# Nanobody design against an ABM domain-containing protein

The target is a bacterial ABM domain-containing protein, or possibly one domain of it.

Target sequence: MSNAGDRCIVVAFISPREGAFDQVKEILESVIPDVHEEPGCEFYALHEDTTGRLVFIEAWDSRELWINHTGLSAVATINERTTGLLATEPDVIEMYGLPVGGEKGVVPQTT

Starting nanobody (VHH): QVQLVESGGGLVQPGRSLRLSCAASGYILAFSTVAWYRQAPGKQRELVASISFNGDTDYADSVKGRFTISRDNGKNTVYLQMNSLKPEDTAVYYCNVQRNDYWGQGTQVTVSS

Predicted complex (target, then binder):
Amino acid sequence: MSNAGDRCIVVAFISPREGAFDQVKEILESVIPDVHEEPGCEFYALHEDTTGRLVFIEAWDSRELWINHTGLSAVATINERTTGLLATEPDVIEMYGLPVGGEKGVVPQTT
Amino acid sequence: QVQLVESGGGLVQPGRSLRLSCAASGYILAFSTVAWYRQAPGKQRELVASISFNGDTDYADSVKGRFTISRDNGKNTVYLQMNSLKPEDTAVYYCNVQRNDYWGQGTQVTVSS
Repeated sequence: MSNAGDRCIVVAFISPREGAFDQVKEILESVIPDVHEEPGCEFYALHEDTTGRLVFIEAWDSRELWINHTGLSAVATINERTTGLLATEPDVIEMYGLPVGGEKGVVPQTT
Repeated sequence: QVQLVESGGGLVQPGRSLRLSCAASGYILAFSTVAWYRQAPGKQRELVASISFNGDTDYADSVKGRFTISRDNGKNTVYLQMNSLKPEDTAVYYCNVQRNDYWGQGTQVTVSS
């Protein structure tokens, strides 16, 4: 669907320190509805991985809109309220599709 | 490809101000500790200032009260405001992303008396 450099796919790993998983999860959950209303947000979906990390999987219409998101209140809230609760800095990876095989080779678009 | 591009350097008289910018492409600065380093001819590269992902800052003693590090996440850019410049501030200034050890090519600041 998108041109080169269009959709920006993001995986963000957030690692709570021992005993802080539920607090961090609640902070992350608290901003999700606002992020869904931000320009260019295709999805913003929280996951728990098997090692005790919280992981966002995200899709944005463009890199520019994803960067804009990082300057808005949701990211500021996450960074402020998770202070002292994380084992490490968040590890945030931007990615751009390399499609092969039609629908199964792309991150699905949402309606 | 990750690039850090420093800008804002130049030649200024003592007592004047400059603002340096570090703009990133291919990498998002919002979640990382970003630092400014400087290196004068014949000297070791030294830490000037850092800003953590949650906004905490740290400064070398020689610049405290004169320099301010800040970030604008919406522009994916980190700044170093340098006030009351002195000849000993003359150096090439480099931007660094601590987690990945990324470096820019540097921007020259010259303070001539």

Numbering is sequential along each chain, not by an antibody scheme. The site on the target spans helices (R63, W66, I67, T70, G71, V75, N79, E80), loops (T83, E89, P90) and strand residues (D91, V92, E94). Every structure and binding outcome here is computed, and none is measured.

## 1. F to L at position 31

The mutation evaluated is F to L at position 31, and the result is predicted to bind far more loosely than the starting design, the first incumbent. In CDR1, F31 rests against target T70, V75, P90 and V92. With leucine, no reliable complex emerges, suggesting that this largely nonpolar patch needs the broad ring.

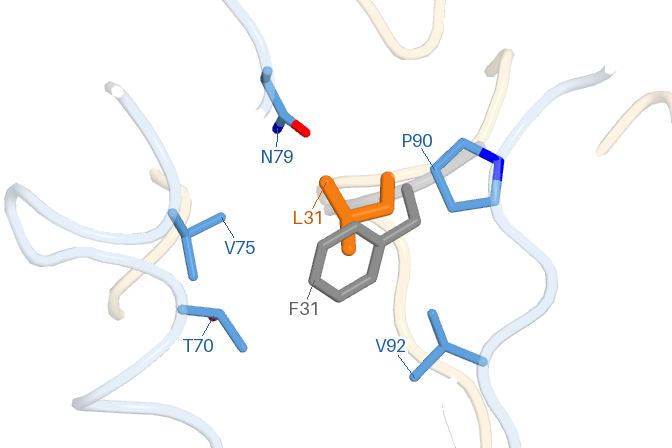
F to L at position 31, overlaid on the earlier pose, with the old side chain gray, the new one orange and target T70, V75, P90 and V92 blue. Here and below, any dashes link polar atoms that lie close in one sampled model; the text follows the consensus of the predictions, so the two can differ.

## 2. I to N at position 28

With I to N at position 28, binding is expected to increase, and this variant becomes the incumbent. The CDR1 residue keeps target W66 and I67 but leaves T70, while binder Y27 gains a backbone hydrogen bond to target R63. A less bulky side chain may let the loop settle differently.

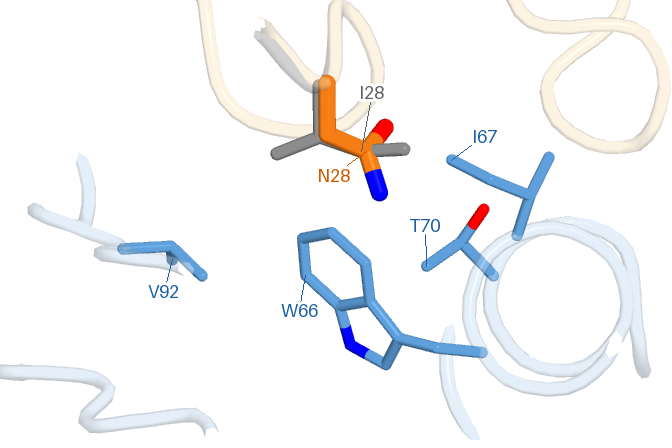
I to N at position 28, beside target W66, I67 and T70.

## 3. F to V at position 53

Following F to V at position 53, predicted affinity falls sharply. In CDR2, F53 lies against target N79, L86, E89 and P90, with a backbone hydrogen bond to N79. The variant cannot be placed with confidence, perhaps because valine is too short to span this surface.

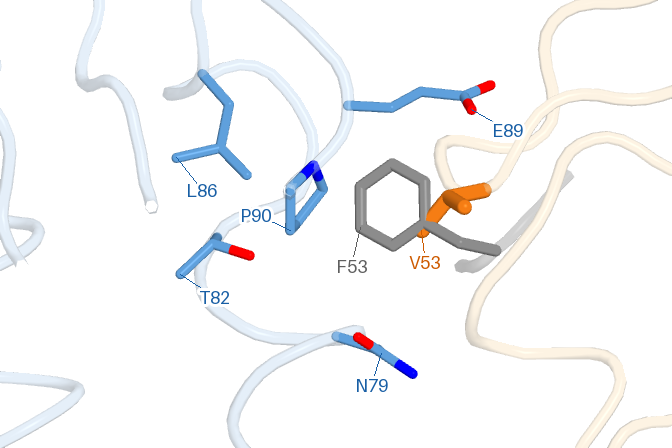
F to V at position 53, beside target N79, L86, E89 and P90.

## 4. Positions 26, 28 and 31

When G to D at position 26, N to R at 28 and F to Y at 31 are introduced, modelled binding is greatly weakened. In the incumbent, these residues respectively graze target R63 and E94, meet W66 and I67, and cover T70, V75 and V92. No dependable pose remains. Burying a tyrosine hydroxyl could be costly, but the mutations are not separated.

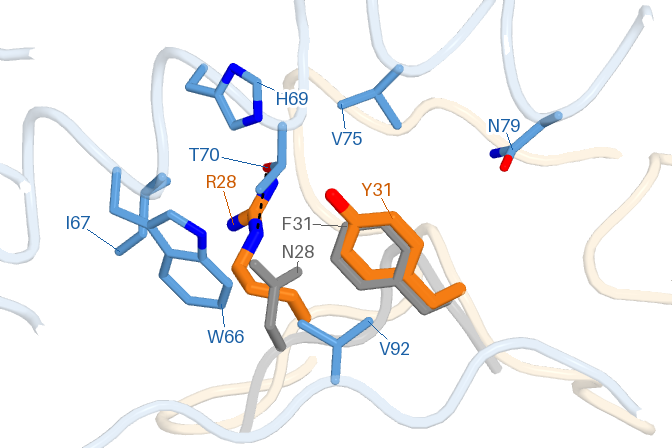
F to Y at position 31 and N to R at 28, near target W66, I67, T70 and V75.

## 5. A to H at position 30

Here the mutation is A to H at position 30, giving a much looser predicted binder. A30 in CDR1 sits against target T70, and the variant has no convincing binding mode. There may be too little room for a ring.

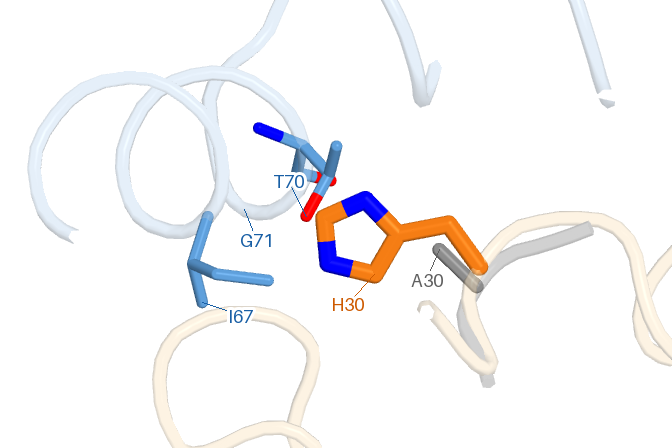
A to H at position 30, overlaid on the earlier pose, near target I67, T70 and G71.

## 6. S to Y at position 32

With S to Y at position 32, binding is expected to decrease. S32 in CDR1 only brushes target E89, whereas tyrosine hydrogen-bonds to the backbone of target V92. However, binder R99 loses its packing and salt bridge with E89, which may outweigh the gain.

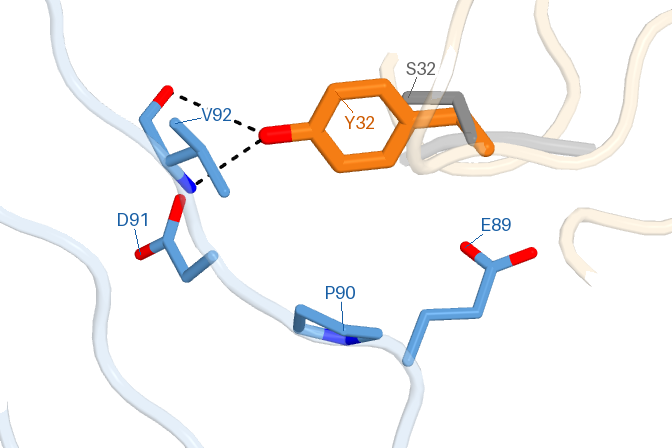
S to Y at position 32, beside target E89, P90, D91 and V92.

## 7. Positions 32, 33 and 53

After S to N at position 32, T to Y at 33 and F to L at 53, computed affinity drops steeply. No reliable pose is found. Binder T33 normally hydrogen-bonds to target E89 through both backbone and side chain. A bulky tyrosine could disrupt that arrangement, though the combined change singles out no mutation.

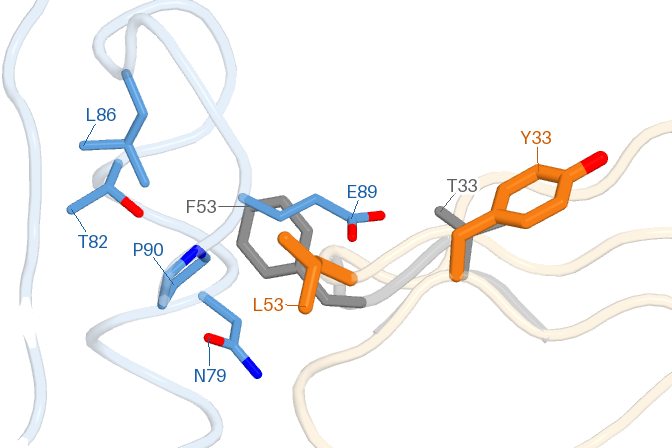
F to L at position 53 and T to Y at 33, overlaid on the earlier pose, near target N79, E89 and P90.

## 8. Positions 26, 27 and 28

Introducing G to S at position 26, Y to R at 27 and N to T at 28 greatly weakens predicted binding. Position 26 still only skims the target, 27 loses its backbone hydrogen bond to target R63, and 28 keeps target W66 but not I67. Binder N54 loses its bond to target T83, while framework N73 gains one to the backbone of target T70. Repulsion between the new arginine and R63 may contribute.

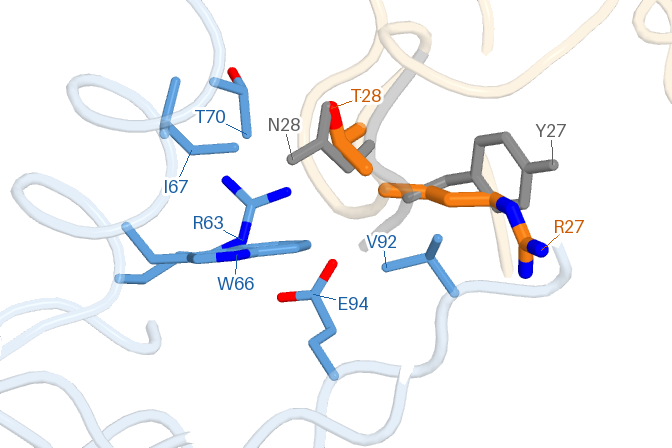
N to T at position 28 and Y to R at 27, near target R63, W66 and E94.

## 9. Positions 28, 56 and 99

This variant combines N to S at position 28, D to N at 56 and R to K at 99, and it is predicted to bind more tightly. All three carry forward.

S28 touches only target W66, and position 56 in CDR2 makes no lasting contact before or after. In CDR3, K99 keeps arginine's hydrogen bond to the target P90 backbone but gives up its other contacts, including the E89 salt bridge. Binder A30 gains a backbone hydrogen bond to target N79 and binder N54 settles against target T83, while binder Y27 loses its bond to target R63. The interface may reseat favorably, but no single mutation can be credited.

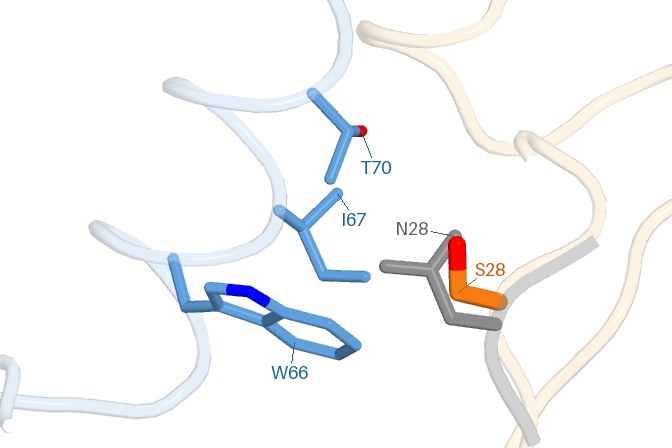
N to S at position 28, beside target W66, I67 and T70.

## 10. F to L at position 53

With F to L at position 53 alone, binding is expected to increase, making this the incumbent. Leucine gives up target L86 but retains N79, E89 and P90, including the backbone bond to N79. Binder Y27 regains its bond to target R63. An aromatic ring appears unnecessary here, which points to the other mutations in variant 7, although the background differs.

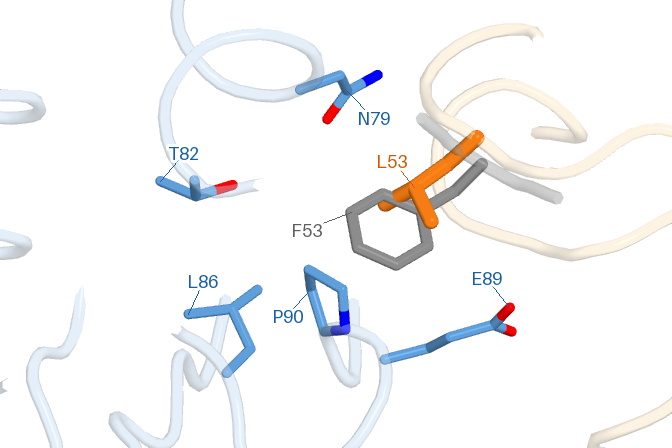
F to L at position 53, beside target N79, L86, E89 and P90.

## 11. S to P at position 28

Following S to P at position 28, modelled affinity decreases. Proline still meets target W66, but binder Y27 loses its backbone bond to target R63. The rigid ring may constrain the neighboring backbone.

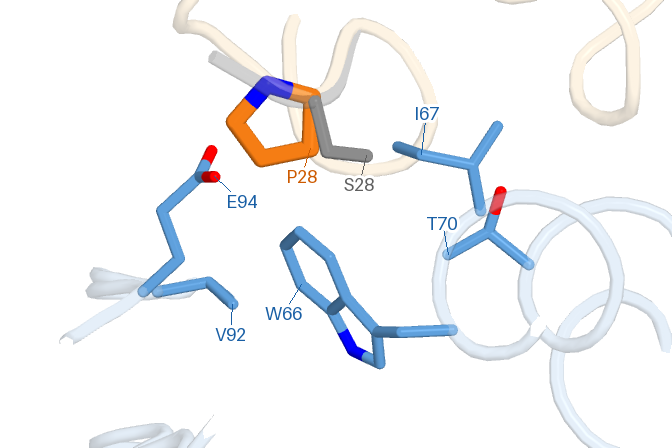
S to P at position 28, beside target W66, I67 and T70.

## 12. Positions 26, 27 and 28

When G to P at position 26, Y to R at 27 and S to P at 28 enter the incumbent, predicted binding is severely weakened. P26 gains a backbone hydrogen bond to target R63, and P28 adds contact with target I67. Position 27 trades backbone bonds to target R63 and E94 for a bond to the V92 backbone. Framework N73 and N76 lose target T70 and I67 respectively, suggesting that the altered loop shifts the nanobody off the helix.

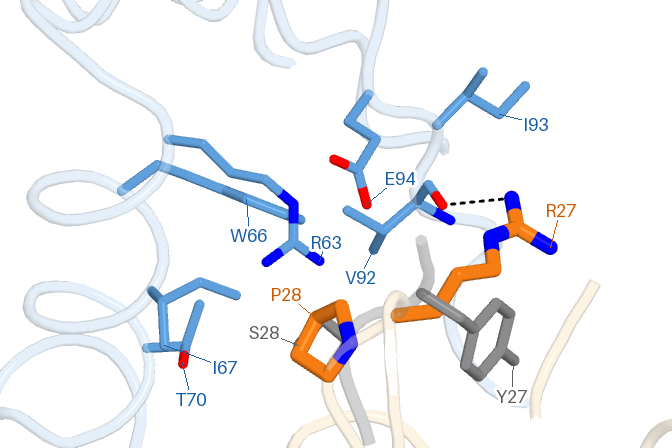
S to P at position 28 and Y to R at 27, near target R63, W66, V92 and E94.

## 13. S to R at position 32

The mutation is S to R at position 32, and the result is a looser predicted binder. Arginine forms salt bridges with target E89 and D91 and bonds to the P90 backbone. Yet binder L53 and K99 both lose P90, with K99 turning to target T88. Like tyrosine, arginine seems to compete with position 99.

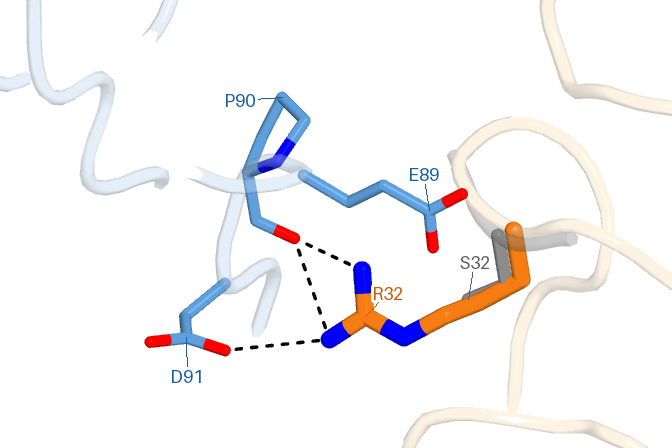
S to R at position 32, beside target E89, P90 and D91.

## 14. S to H at position 28

With S to H at position 28, binding is expected to decrease greatly. Histidine reaches beyond target W66 to I67 and T70, hydrogen-bonding to the latter. Meanwhile, binder Y27 loses both backbone bonds to the target, and binder A30 loses T70. The added bulk probably displaces CDR1.

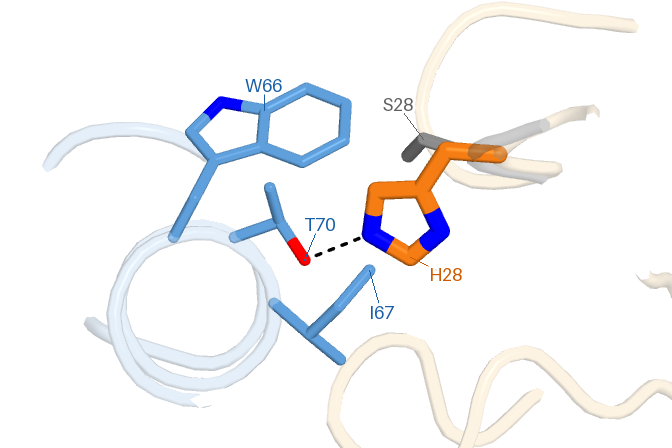
S to H at position 28, beside target W66, I67 and T70.

## 15. F to I at position 31

After F to I at position 31, predicted affinity falls far below the incumbent's. F31 covers target T70, V75 and V92, whereas isoleucine yields no trustworthy pose. As with leucine, hydrophobicity alone seems insufficient.

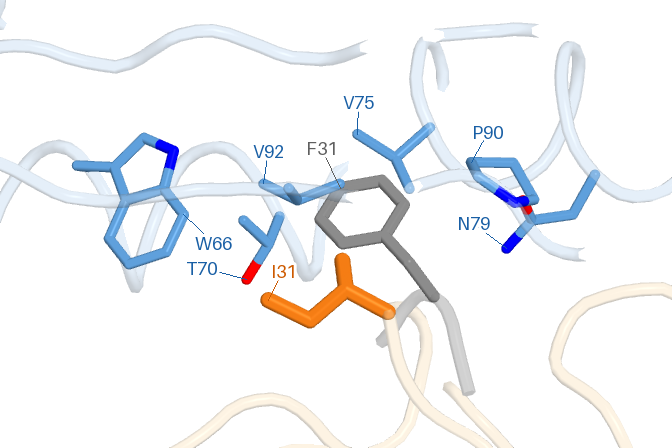
F to I at position 31, near target T70, V75 and V92.

## 16. L to V at position 53

Introducing L to V at position 53 weakens computed binding. Valine still touches target N79 and E89 but loses P90 and the backbone bond to N79, and binder A30 loses target T70. As in variant 3, valine appears to lack reach.

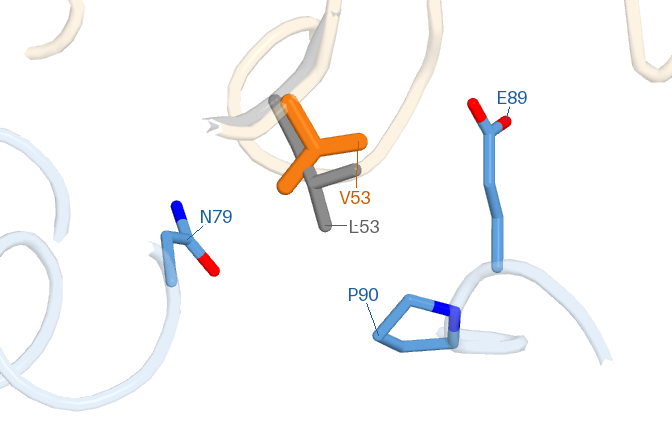
L to V at position 53, beside target N79, E89 and P90.

## The final design and what the target favors

Variant 10 is best overall, with a confidently modelled interface and far better predicted binding than the start. It carries I to S at position 28, F to L at 53, D to N at 56 and R to K at 99.

Final sequence: QVQLVESGGGLVQPGRSLRLSCAASGYSLAFSTVAWYRQAPGKQRELVASISLNGNTDYADSVKGRFTISRDNGKNTVYLQMNSLKPEDTAVYYCNVQKNDYWGQGTQVTVSS

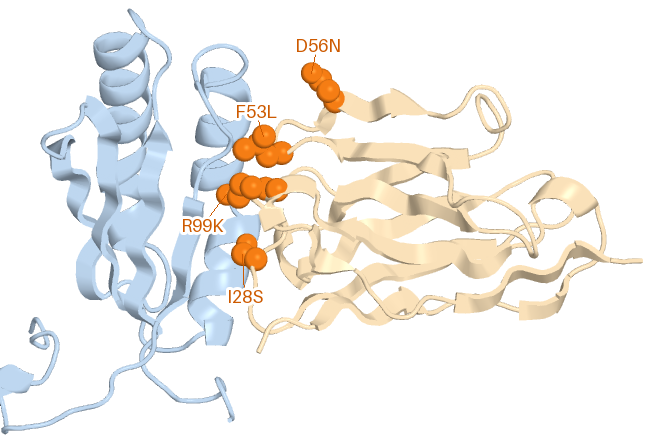
The final complex, with the target pale blue, the binder pale orange and side chains that differ from the start as orange spheres.

In CDR1, the predictions favor phenylalanine at 31 against target T70, V75 and V92, with small residues at 28, 30 and 32. These appear to leave room for backbone bonds from binder Y27 to target R63 and E94, and from binder A30 to target N79. In CDR2, they favor leucine at 53 across target N79, E89 and P90.

Polar binder residues complete the modelled interface: T33 bonds to target E89, N54 to T83, and K99 to the P90 backbone, with a salt bridge to D91. Framework N73 and N76 meet the target helix.

The predictions disfavor leucine or isoleucine at 31, valine at 53, proline at 28, and bulk at 28, 30 or 32, where any new contacts tend to come at the expense of existing ones.